# Antibody Fv replacements against a Thermoplasmata GRAM domain-containing protein

Target, a GRAM domain-containing protein from Thermoplasmata: MIELEKGERVMLEKSANLRGAHRKVPGTLTITNRKLHFIPFLSHRSVTVCMEDIAGVEFVNGLIKKMKVTTEDREYVFSIREAAHVVSLVKALIGSPQDL

Starting Fv, with heavy (HC) and light (LC) chains each numbered sequentially: VH: QVQLVQSGAEVKKPGASVKVSCKASGYTRTLAIISWVRQAPGQGIEWMGWILTGTIYANYAQKVQGRVTMTTDRSTSTAYMDLRSLRSDDTAVYYCAREPVPTARRRLDYEYELVWGQGTTVTVSS VL: DVVMTQSPLSLPVTLGQPASISCRSSQSLTYSEDNTFLNWFQQRPGQSPRRLIYKASNRDSGVPDRFSGSGSGTDFTLKISRVEAEDVGFYYCMQDYNAPHTFGGGTKVEIK

In silico complex, binder last:
């Protein structure tokens, strides 16, 4: 269950796998201009990462293409189709200090 | 305040390609969605896709998937829609539209307007 | 793909009288409370489309208050409280809930 603020817009909603401690967790990733929100298929425990809290986002090239999202406290690694495009989207939504 | 000016009319033969440009003027440094739609003579409006400016992130309608590429050029504030392998049923007026997208570092107090280009007529005939 | 069905296809109206256009989607466009991804567009003869309403009921900037939108879920209505001569043209609903974004077939508004 995702709540949207006024003016918040869904930019992408796709199936993805979030890296867990022992296995990948399949679910739905929703990206808005405010946050990343991941809902596992088999759980009601969602993960929300506010764009304001993201310190970095990287494309991880390899056999399985991934997006790594880094906050002050931890990393989130998503396996998702067209991961390079998703990384480009998230970088744009975070914005640049020079754009301010 | 933002205006969109599209490239001029094109007449093409089946199998050719067309590249329509959409130049933004005014205050254009803000992240935006550029959408492309088309309207065949006497028909309704058909969505072709959209691209987020300054990124490689684009979404295309399945009907044109594989034949269309949307790009932006930040230095010229211009968006492009390149449609290949033209068929007679690609004859239409093509429109671009721009809507700003607030970012985490640039929040806005009110919504931006959706602005349209004037349209580009593409005629595909043998 | 989400199918958008408009009615009527043609709407002859009398100046100064109200007009109403219906749109129905093949699936719910309501994502969450206050977030229904349904838009209304006007296209005057020979002109580019113009957005009138976004998120089902919000007027876009510069749109006269005689235009109003309502509805949620799958059923939506555009109303013109008092039709003016400049309102002649085509009206389209459009969903931006899912790609591909899809339009209704249009409603032609013309003066009797």
């Amino acid at each position: 269950m995702i709540e949207l603020e006024k003016g918040e817009r869904v930019m992408l909603e796709k199936s993805a796998n979030l890296r867990g401690a022992h296995r990948k967790v399949p679910g739905t990733l929703t990206i808005t201009n405010r946050k990343l929100h991941f809902i596992p298929f088999l759980s009601h425990r969602s993960v929300t990462v506010c764009m304001e809290d993201i310190a970095g986002v990287e494309f991880v090239n390899g056999l399985i293409k991934k997006m790594k999202v880094t906050t002050e406290d931890r990393e989130y690694v998503f396996s998702i189709r067209e991961a390079a495009h998703v990384v480009s989207l998230v970088k744009a939504l975070i914005g640049s200090p020079q754009d301010l | 305040q933002v205006q969109l000016v599209q490239s001029g009319a094109e007449v093409k033969k089946p199998g050719a390609s067309v590249k329509v440009s959409c130049k933004a003027s005014g205050y254009t440094r803000t992240l935006a969605i550029i959408s492309w739609v088309r309207q065949a003579p006497g028909q309704g409006i058909e969505w072709m896709g959209w691209i987020l400016t300054g990124t490689i992130y684009a979404n295309y309608a399945q009907k044109v998937q594989g034949r269309v590429t949307m790009t932006t050029d930040r230095s010229t504030s211009t968006a492009y829609m390149d449609l290949r392998s033209l068929r007679s049923d690609d004859t239409a007026v093509y429109y671009c539209a721009r809507e700003p997208v607030p970012t985490a570092r640039r929040r806005l107090d009110y919504e931006y307007e959706l602005v349209w280009g004037q349209g580009t007529t593409v005629t595909v005939s043998s | 793909d989400v199918v958008m069905t408009q009615s009527p296809l043609s709407l002859p109206v009398t100046l100064g009288q109200p007009a109403s256009i219906s749109c129905r989607s093949s699936q719910s466009l309501t994502y969450s409370e206050d977030n229904t991804f349904l838009n209304w567009f006007q296209q005057r003869p020979g002109q580019s489309p113009r957005r009138l309403i976004y998120k089902a009921s919000n007027r876009d900037s510069g749109v006269p208050d005689r235009f109003s939108g309502s509805g949620s879920g799958t059923d939506f209505t555009l109303k013109i409280s008092r039709v003016e001569a400049e309102d002649v043209g085509f009206y389209y609903c459009m969903q931006d809930y899912n790609a591909p974004h899809t339009f209704g077939g249009g409603t032609k508004v013309e003066i009797k």

All structures and binding outcomes here were computed predictions, not measurements.

## The CDR1 and CDR3 loops

HC L31F with LC Y31H gave a large predicted loss against the starting design, the initial reference. HC L31 had rested on target A92 and L93, while LC Y31 had covered target I2, L4 and V10 and hydrogen-bonded to E13. The mutant could not be placed reliably, and the two effects could not be separated.

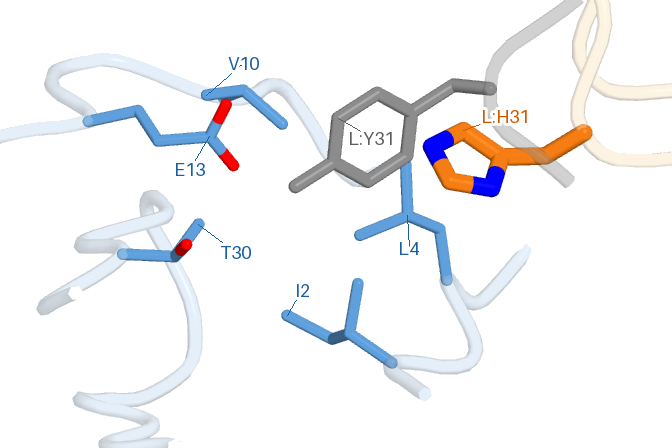
LC Y31H overlaid on the reference pose near target I2, L4, V10 and E13, with the old side chain gray, the new orange and the target blue. In every panel, a dashed line is a polar contact in that particular model; the text follows the consensus of the predictions, so the two can differ.

HC P102V plus LC S32E was predicted to be harmful. Valine kept proline's backbone hydrogen bond to target N33. The glutamate grazed target E3 instead of I2 and L4, possibly bringing like charges together. Elsewhere, HC I56 lost its backbone hydrogen bond to target S88.

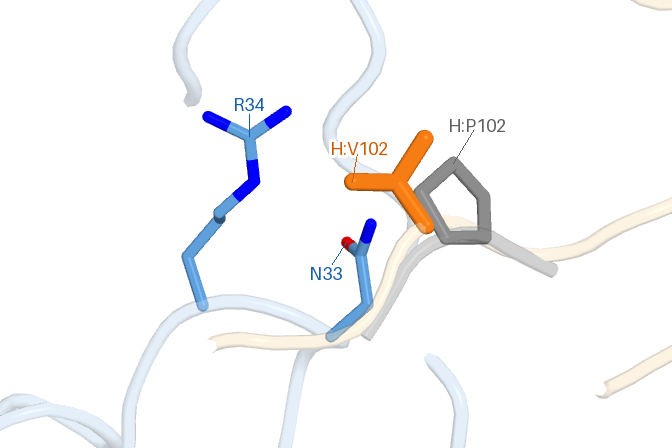
HC P102V beside target N33 and R34.

LC D96N was predicted to be neutral and was not kept. A salt bridge to target R9 shrank to a glancing contact. That bridge seemed dispensable, perhaps because HC E99 also paired with the same arginine.

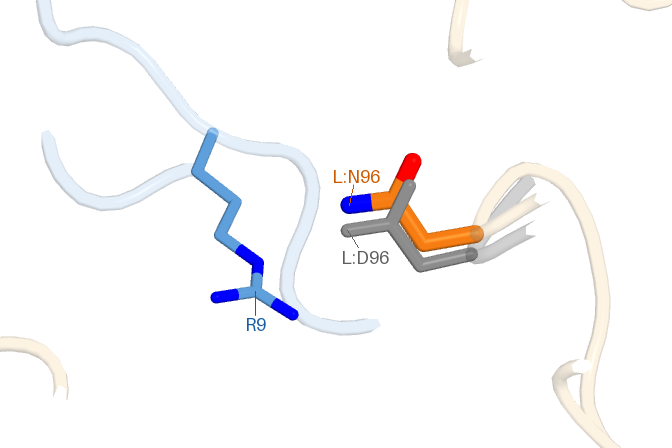
LC D96N beside target R9.

Combining HC R105A with LC Y31P was predicted to be harmless, leaving the reference unchanged. Alanine preserved both the backbone hydrogen bond to target I94 and the packing along G95, S96 and P97, so these apparently needed no long side chain. Proline gave up the tyrosine's packing and its bond to target E13, only skimming M1, I2 and L4.

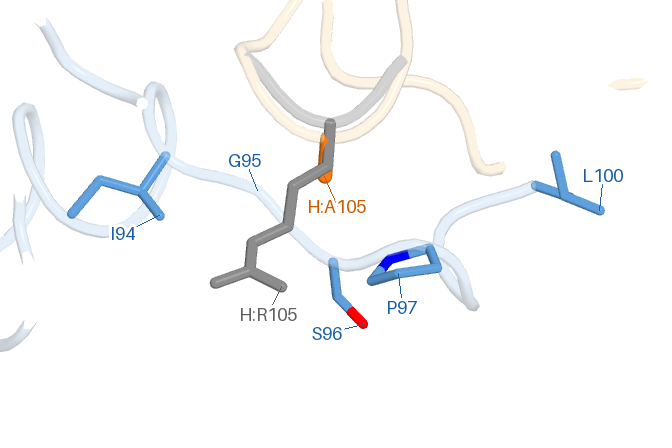
HC R105A along target I94, G95, S96 and P97.

## Around target M11 and the C-terminal helix

A large predicted loss followed from HC L52F with LC F37K. HC L52 had lightly touched target M11, L89 and A92, and LC F37 had lain against target L4. No dependable complex emerged. A charge beside that nonpolar leucine was one plausible cause, and added bulk in CDR-H2 another.

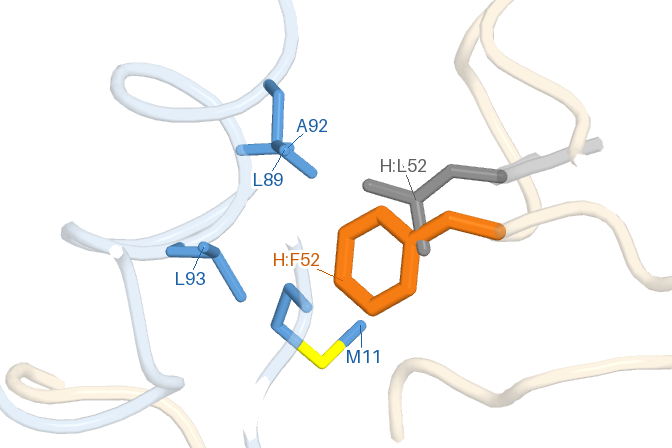
HC L52F near target M11, L89, A92 and L93.

Paired with HC T103S, HC L52F was predicted to be deleterious. The phenylalanine settled against target M11 and L89, but HC Y57 lost its hydrogen bond to the target M11 backbone. Serine, lacking threonine's methyl group, kept little of the packing on target L93 and G95. Since the phenylalanine could be accommodated here, LC F37K became the likelier cause of the previous collapse.

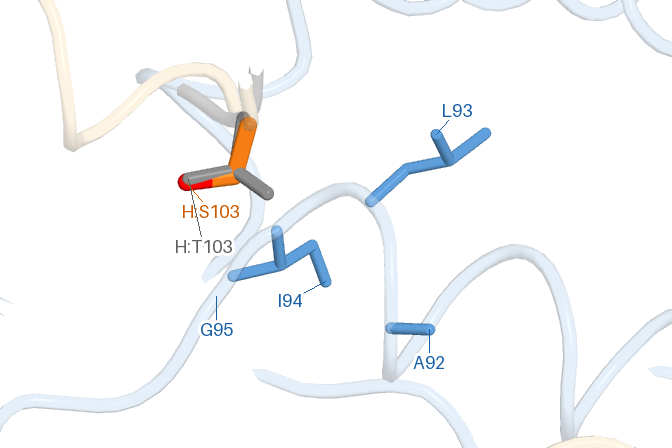
HC T103S near target A92, L93, I94 and G95.

The mutant carrying HC I33V and LC S32F showed a predicted loss. Isoleucine had packed against target R9 and M11, whereas valine, one carbon smaller, hardly reached M11. The phenylalanine leaned on target E3, an acidic partner offering little to a nonpolar ring. Either change could have been responsible.

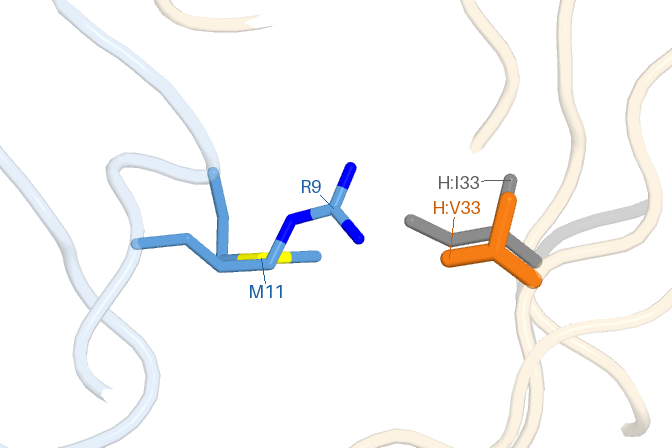
HC I33V beside target R9 and M11.

HC T55D together with HC T103S was predicted to be harmful. Aspartate dropped the threonine's faint contacts with target S88 and A92, and serine again sat loosely on target L93 and G95. HC L31 and I56 also lost contacts along this helix, suggesting that it was less well covered overall.

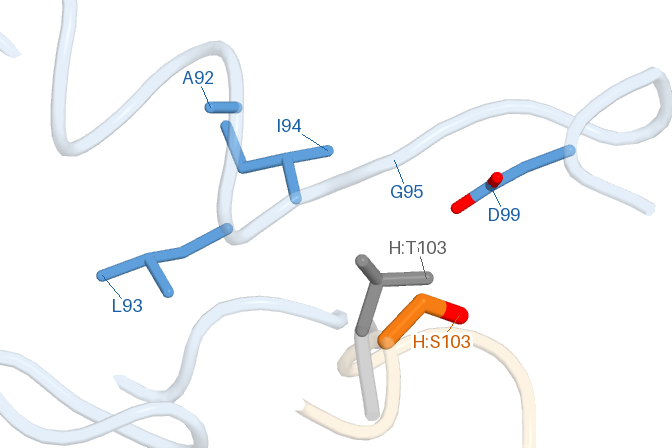
HC T103S with target L93, G95 and D99.

## The two ends of the target chain

HC R105P with LC Y31L produced a predicted loss. Leucine still packed against target I2 and L4, though without the V10 and E13 contacts. Proline let go of target I94 through P97, HC A104 lost its backbone hydrogen bond to target L93, and the Fv shifted. Proline has no amide hydrogen and restricts the backbone, so it may have distorted a loop that had tolerated alanine.

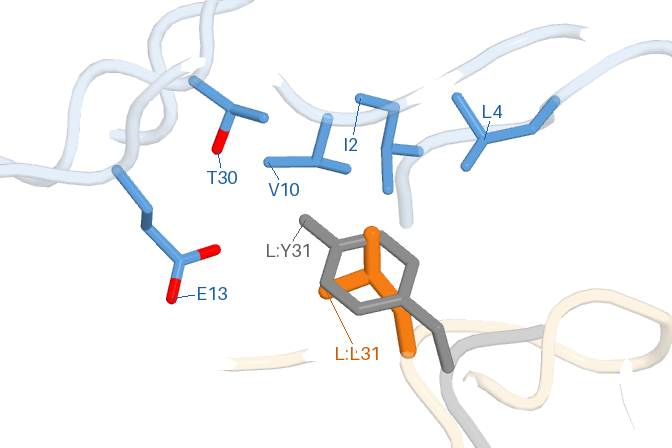
LC Y31L near target I2, L4, V10 and E13.

On its own, HC L31F was predicted to be strongly deleterious. Where leucine had fitted against target A92 and L93, phenylalanine left no reliable binding arrangement, probably because the rigid ring was too bulky for that helix surface. This replacement was enough to account for the first mutant's result, leaving LC Y31H unjudged.

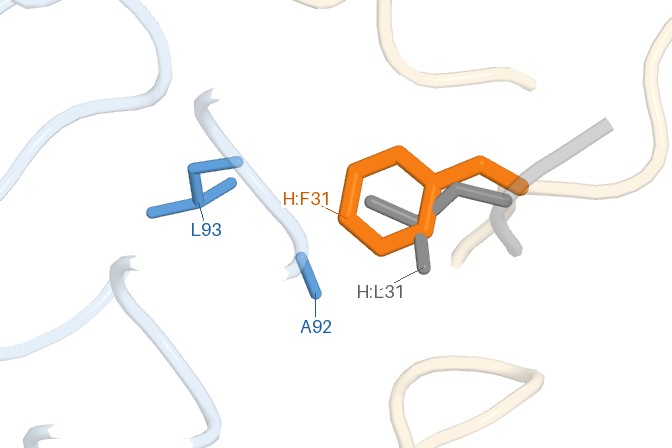
HC L31F beside target A92 and L93.

LC Y31F gave a predicted gain and became the reference. Removing the hydroxyl ended the hydrogen bond to target E13, and the ring's packing moved from target I2, L4 and V10 to M1 and L4. LC S32 and N35 gained hydrogen bonds to the backbone of target L4 and E5, respectively, and HC L52 closed onto target M11. The less polar ring may have let CDR-L1 settle better along the target's N-terminus.

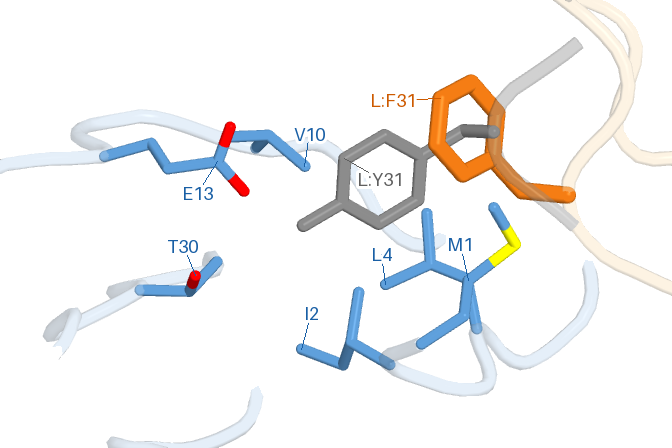
LC Y31F among target M1, I2, L4, V10 and E13.

Against this new reference, HC R107Y with LC S32Y was predicted to be harmful. The HC tyrosine removed a positive charge near target R34 but also the salt bridge to target E52, and scarcely met either residue. The LC tyrosine traded serine's hydrogen bond to the target L4 backbone for packing on E3. Neither ring appeared to make up for the polar contact it displaced.

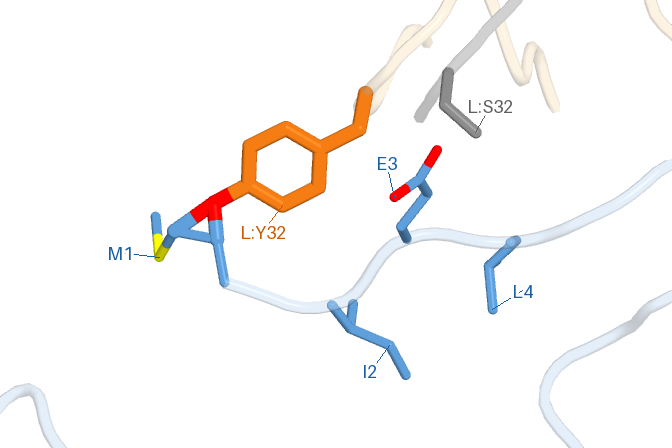
LC S32Y beside target M1, I2, E3 and L4.

The reversion LC F31Y, combined with LC D34A, brought a predicted loss. Tyrosine added target V10 to the M1 and L4 contacts, but LC S32 lost its hydrogen bond to target L4. Alanine gave up only a slight brush with target K6. This fitted a preference for phenylalanine, although removing an acid near a lysine may also have mattered.

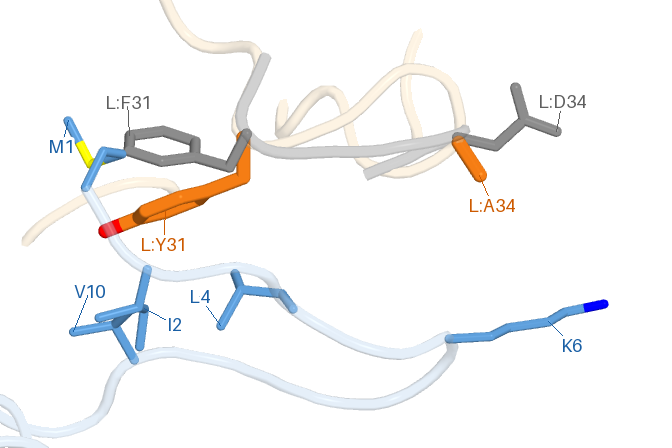
LC F31Y and D34A near target M1, L4, K6 and V10.

## Heavy-chain contacts near target L12 and R34

HC Y57K was predicted to be very harmful. Tyrosine had lain across target L12, H85 and L89 while hydrogen-bonding to the M11 backbone. With lysine, the complex could not be modelled with confidence. A flexible, charged chain was presumably a poor substitute for a ring on this largely nonpolar patch.

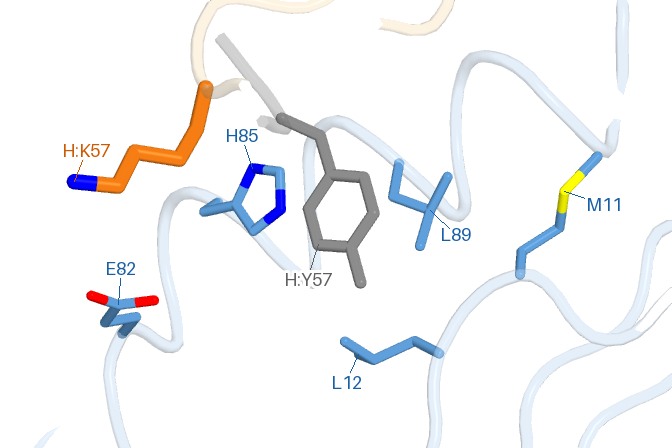
HC Y57K near target M11, L12, H85 and L89.

HC Y27H plus HC P102D was predicted to be beneficial, and both joined LC Y31F in the reference. HC position 27 made no lasting target contact before or after. Proline had offered only a backbone hydrogen bond to target N33, whereas aspartate bonded to N33 and formed a salt bridge with target R34. HC V101, A104 and R107 gained packing too. Charge pairing was the likelier explanation, though neither replacement was tested alone.

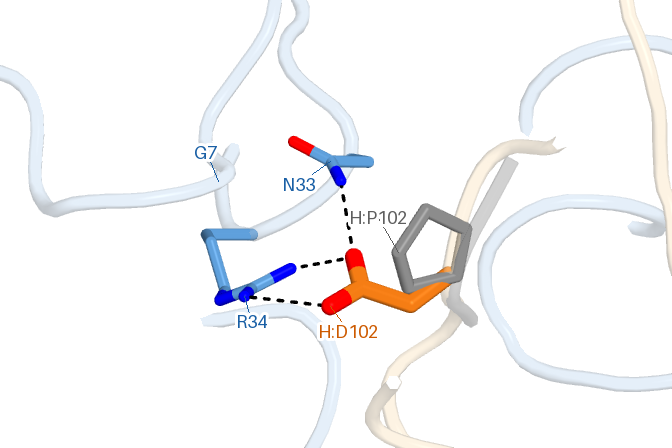
HC P102D beside target G7, N33 and R34.

HC Y57F came out neutral in the prediction and was not carried forward. The hydrogen bond to target M11 disappeared, while packing on L12, H85 and L89 remained. Set beside the lysine result, this suggested that the ring mattered much more than its hydroxyl.

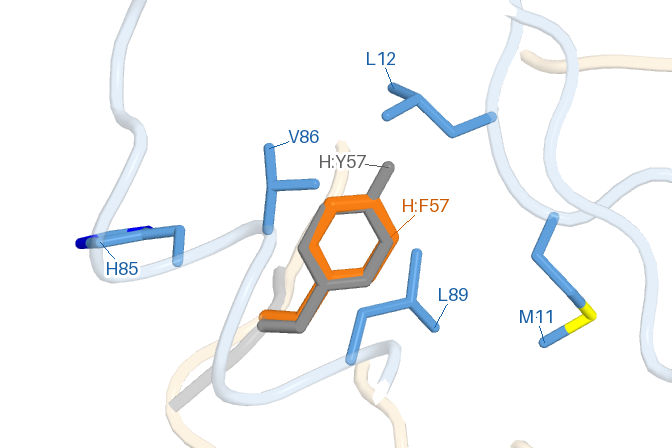
HC Y57F near target M11, L12, H85 and L89.

HC R107K with LC Y97L was predicted to be deleterious. Lysine kept the salt bridge to target E52 but not arginine's packing on target R34. LC Y97 had touched target V10 and hydrogen-bonded to E13, and leucine did neither. LC N35 also lost its bond to target E5, so the cost could have come from either chain.

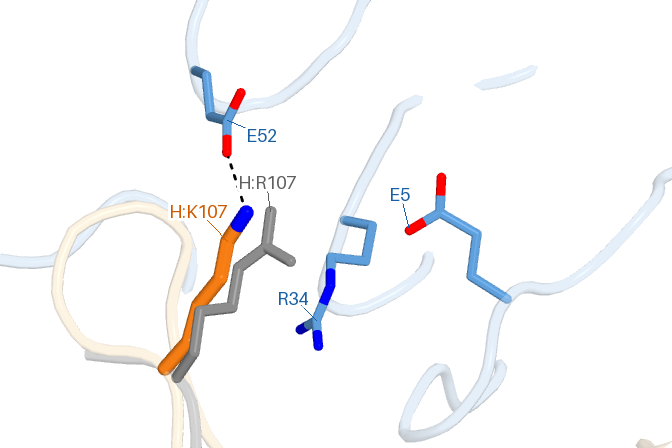
HC R107K near target E5, R34 and E52.

## The whole interface

The best design carried HC Y27H, HC P102D and LC Y31F, a large predicted gain over the start.

Its sequences: VH: QVQLVQSGAEVKKPGASVKVSCKASGHTRTLAIISWVRQAPGQGIEWMGWILTGTIYANYAQKVQGRVTMTTDRSTSTAYMDLRSLRSDDTAVYYCAREPVDTARRRLDYEYELVWGQGTTVTVSS VL: DVVMTQSPLSLPVTLGQPASISCRSSQSLTFSEDNTFLNWFQQRPGQSPRRLIYKASNRDSGVPDRFSGSGSGTDFTLKISRVEAEDVGFYYCMQDYNAPHTFGGGTKVEIK

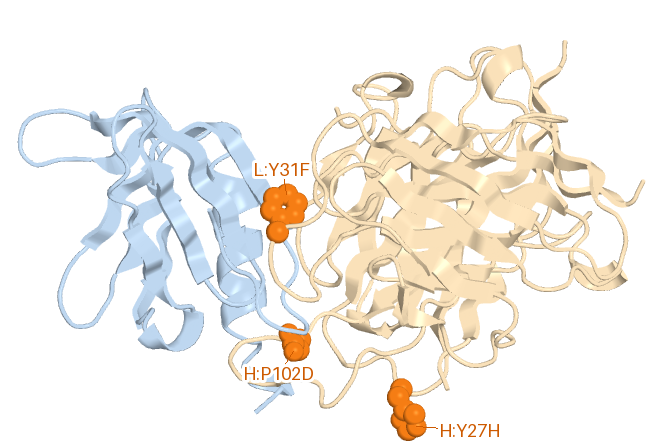
The final complex, with the target pale blue, the Fv pale orange and the replaced side chains as orange spheres.

The predictions favored nonpolar side chains of the right size: leucine at HC 31 against target A92, tyrosine or phenylalanine at HC 57 over target L12, H85 and L89, and phenylalanine at LC 31 by the target's N-terminus. HC I33, W50 and L52 surrounded target M11, and HC E99 and LC D96 paired with target R9, although the LC charge seemed optional.

On the weaker evidence of paired replacements, they also favored aspartate at HC 102 facing target R34, threonine at HC 103 on target L93, arginine at HC 107 toward target E52, a small hydrogen-bonding serine at LC 32 and tyrosine at LC 97.

The clearest things to avoid were phenylalanine at HC 31 and lysine at HC 57. Lysine at LC 37, proline at HC 105 and larger residues at LC 32 also appeared only in mutants with predicted losses.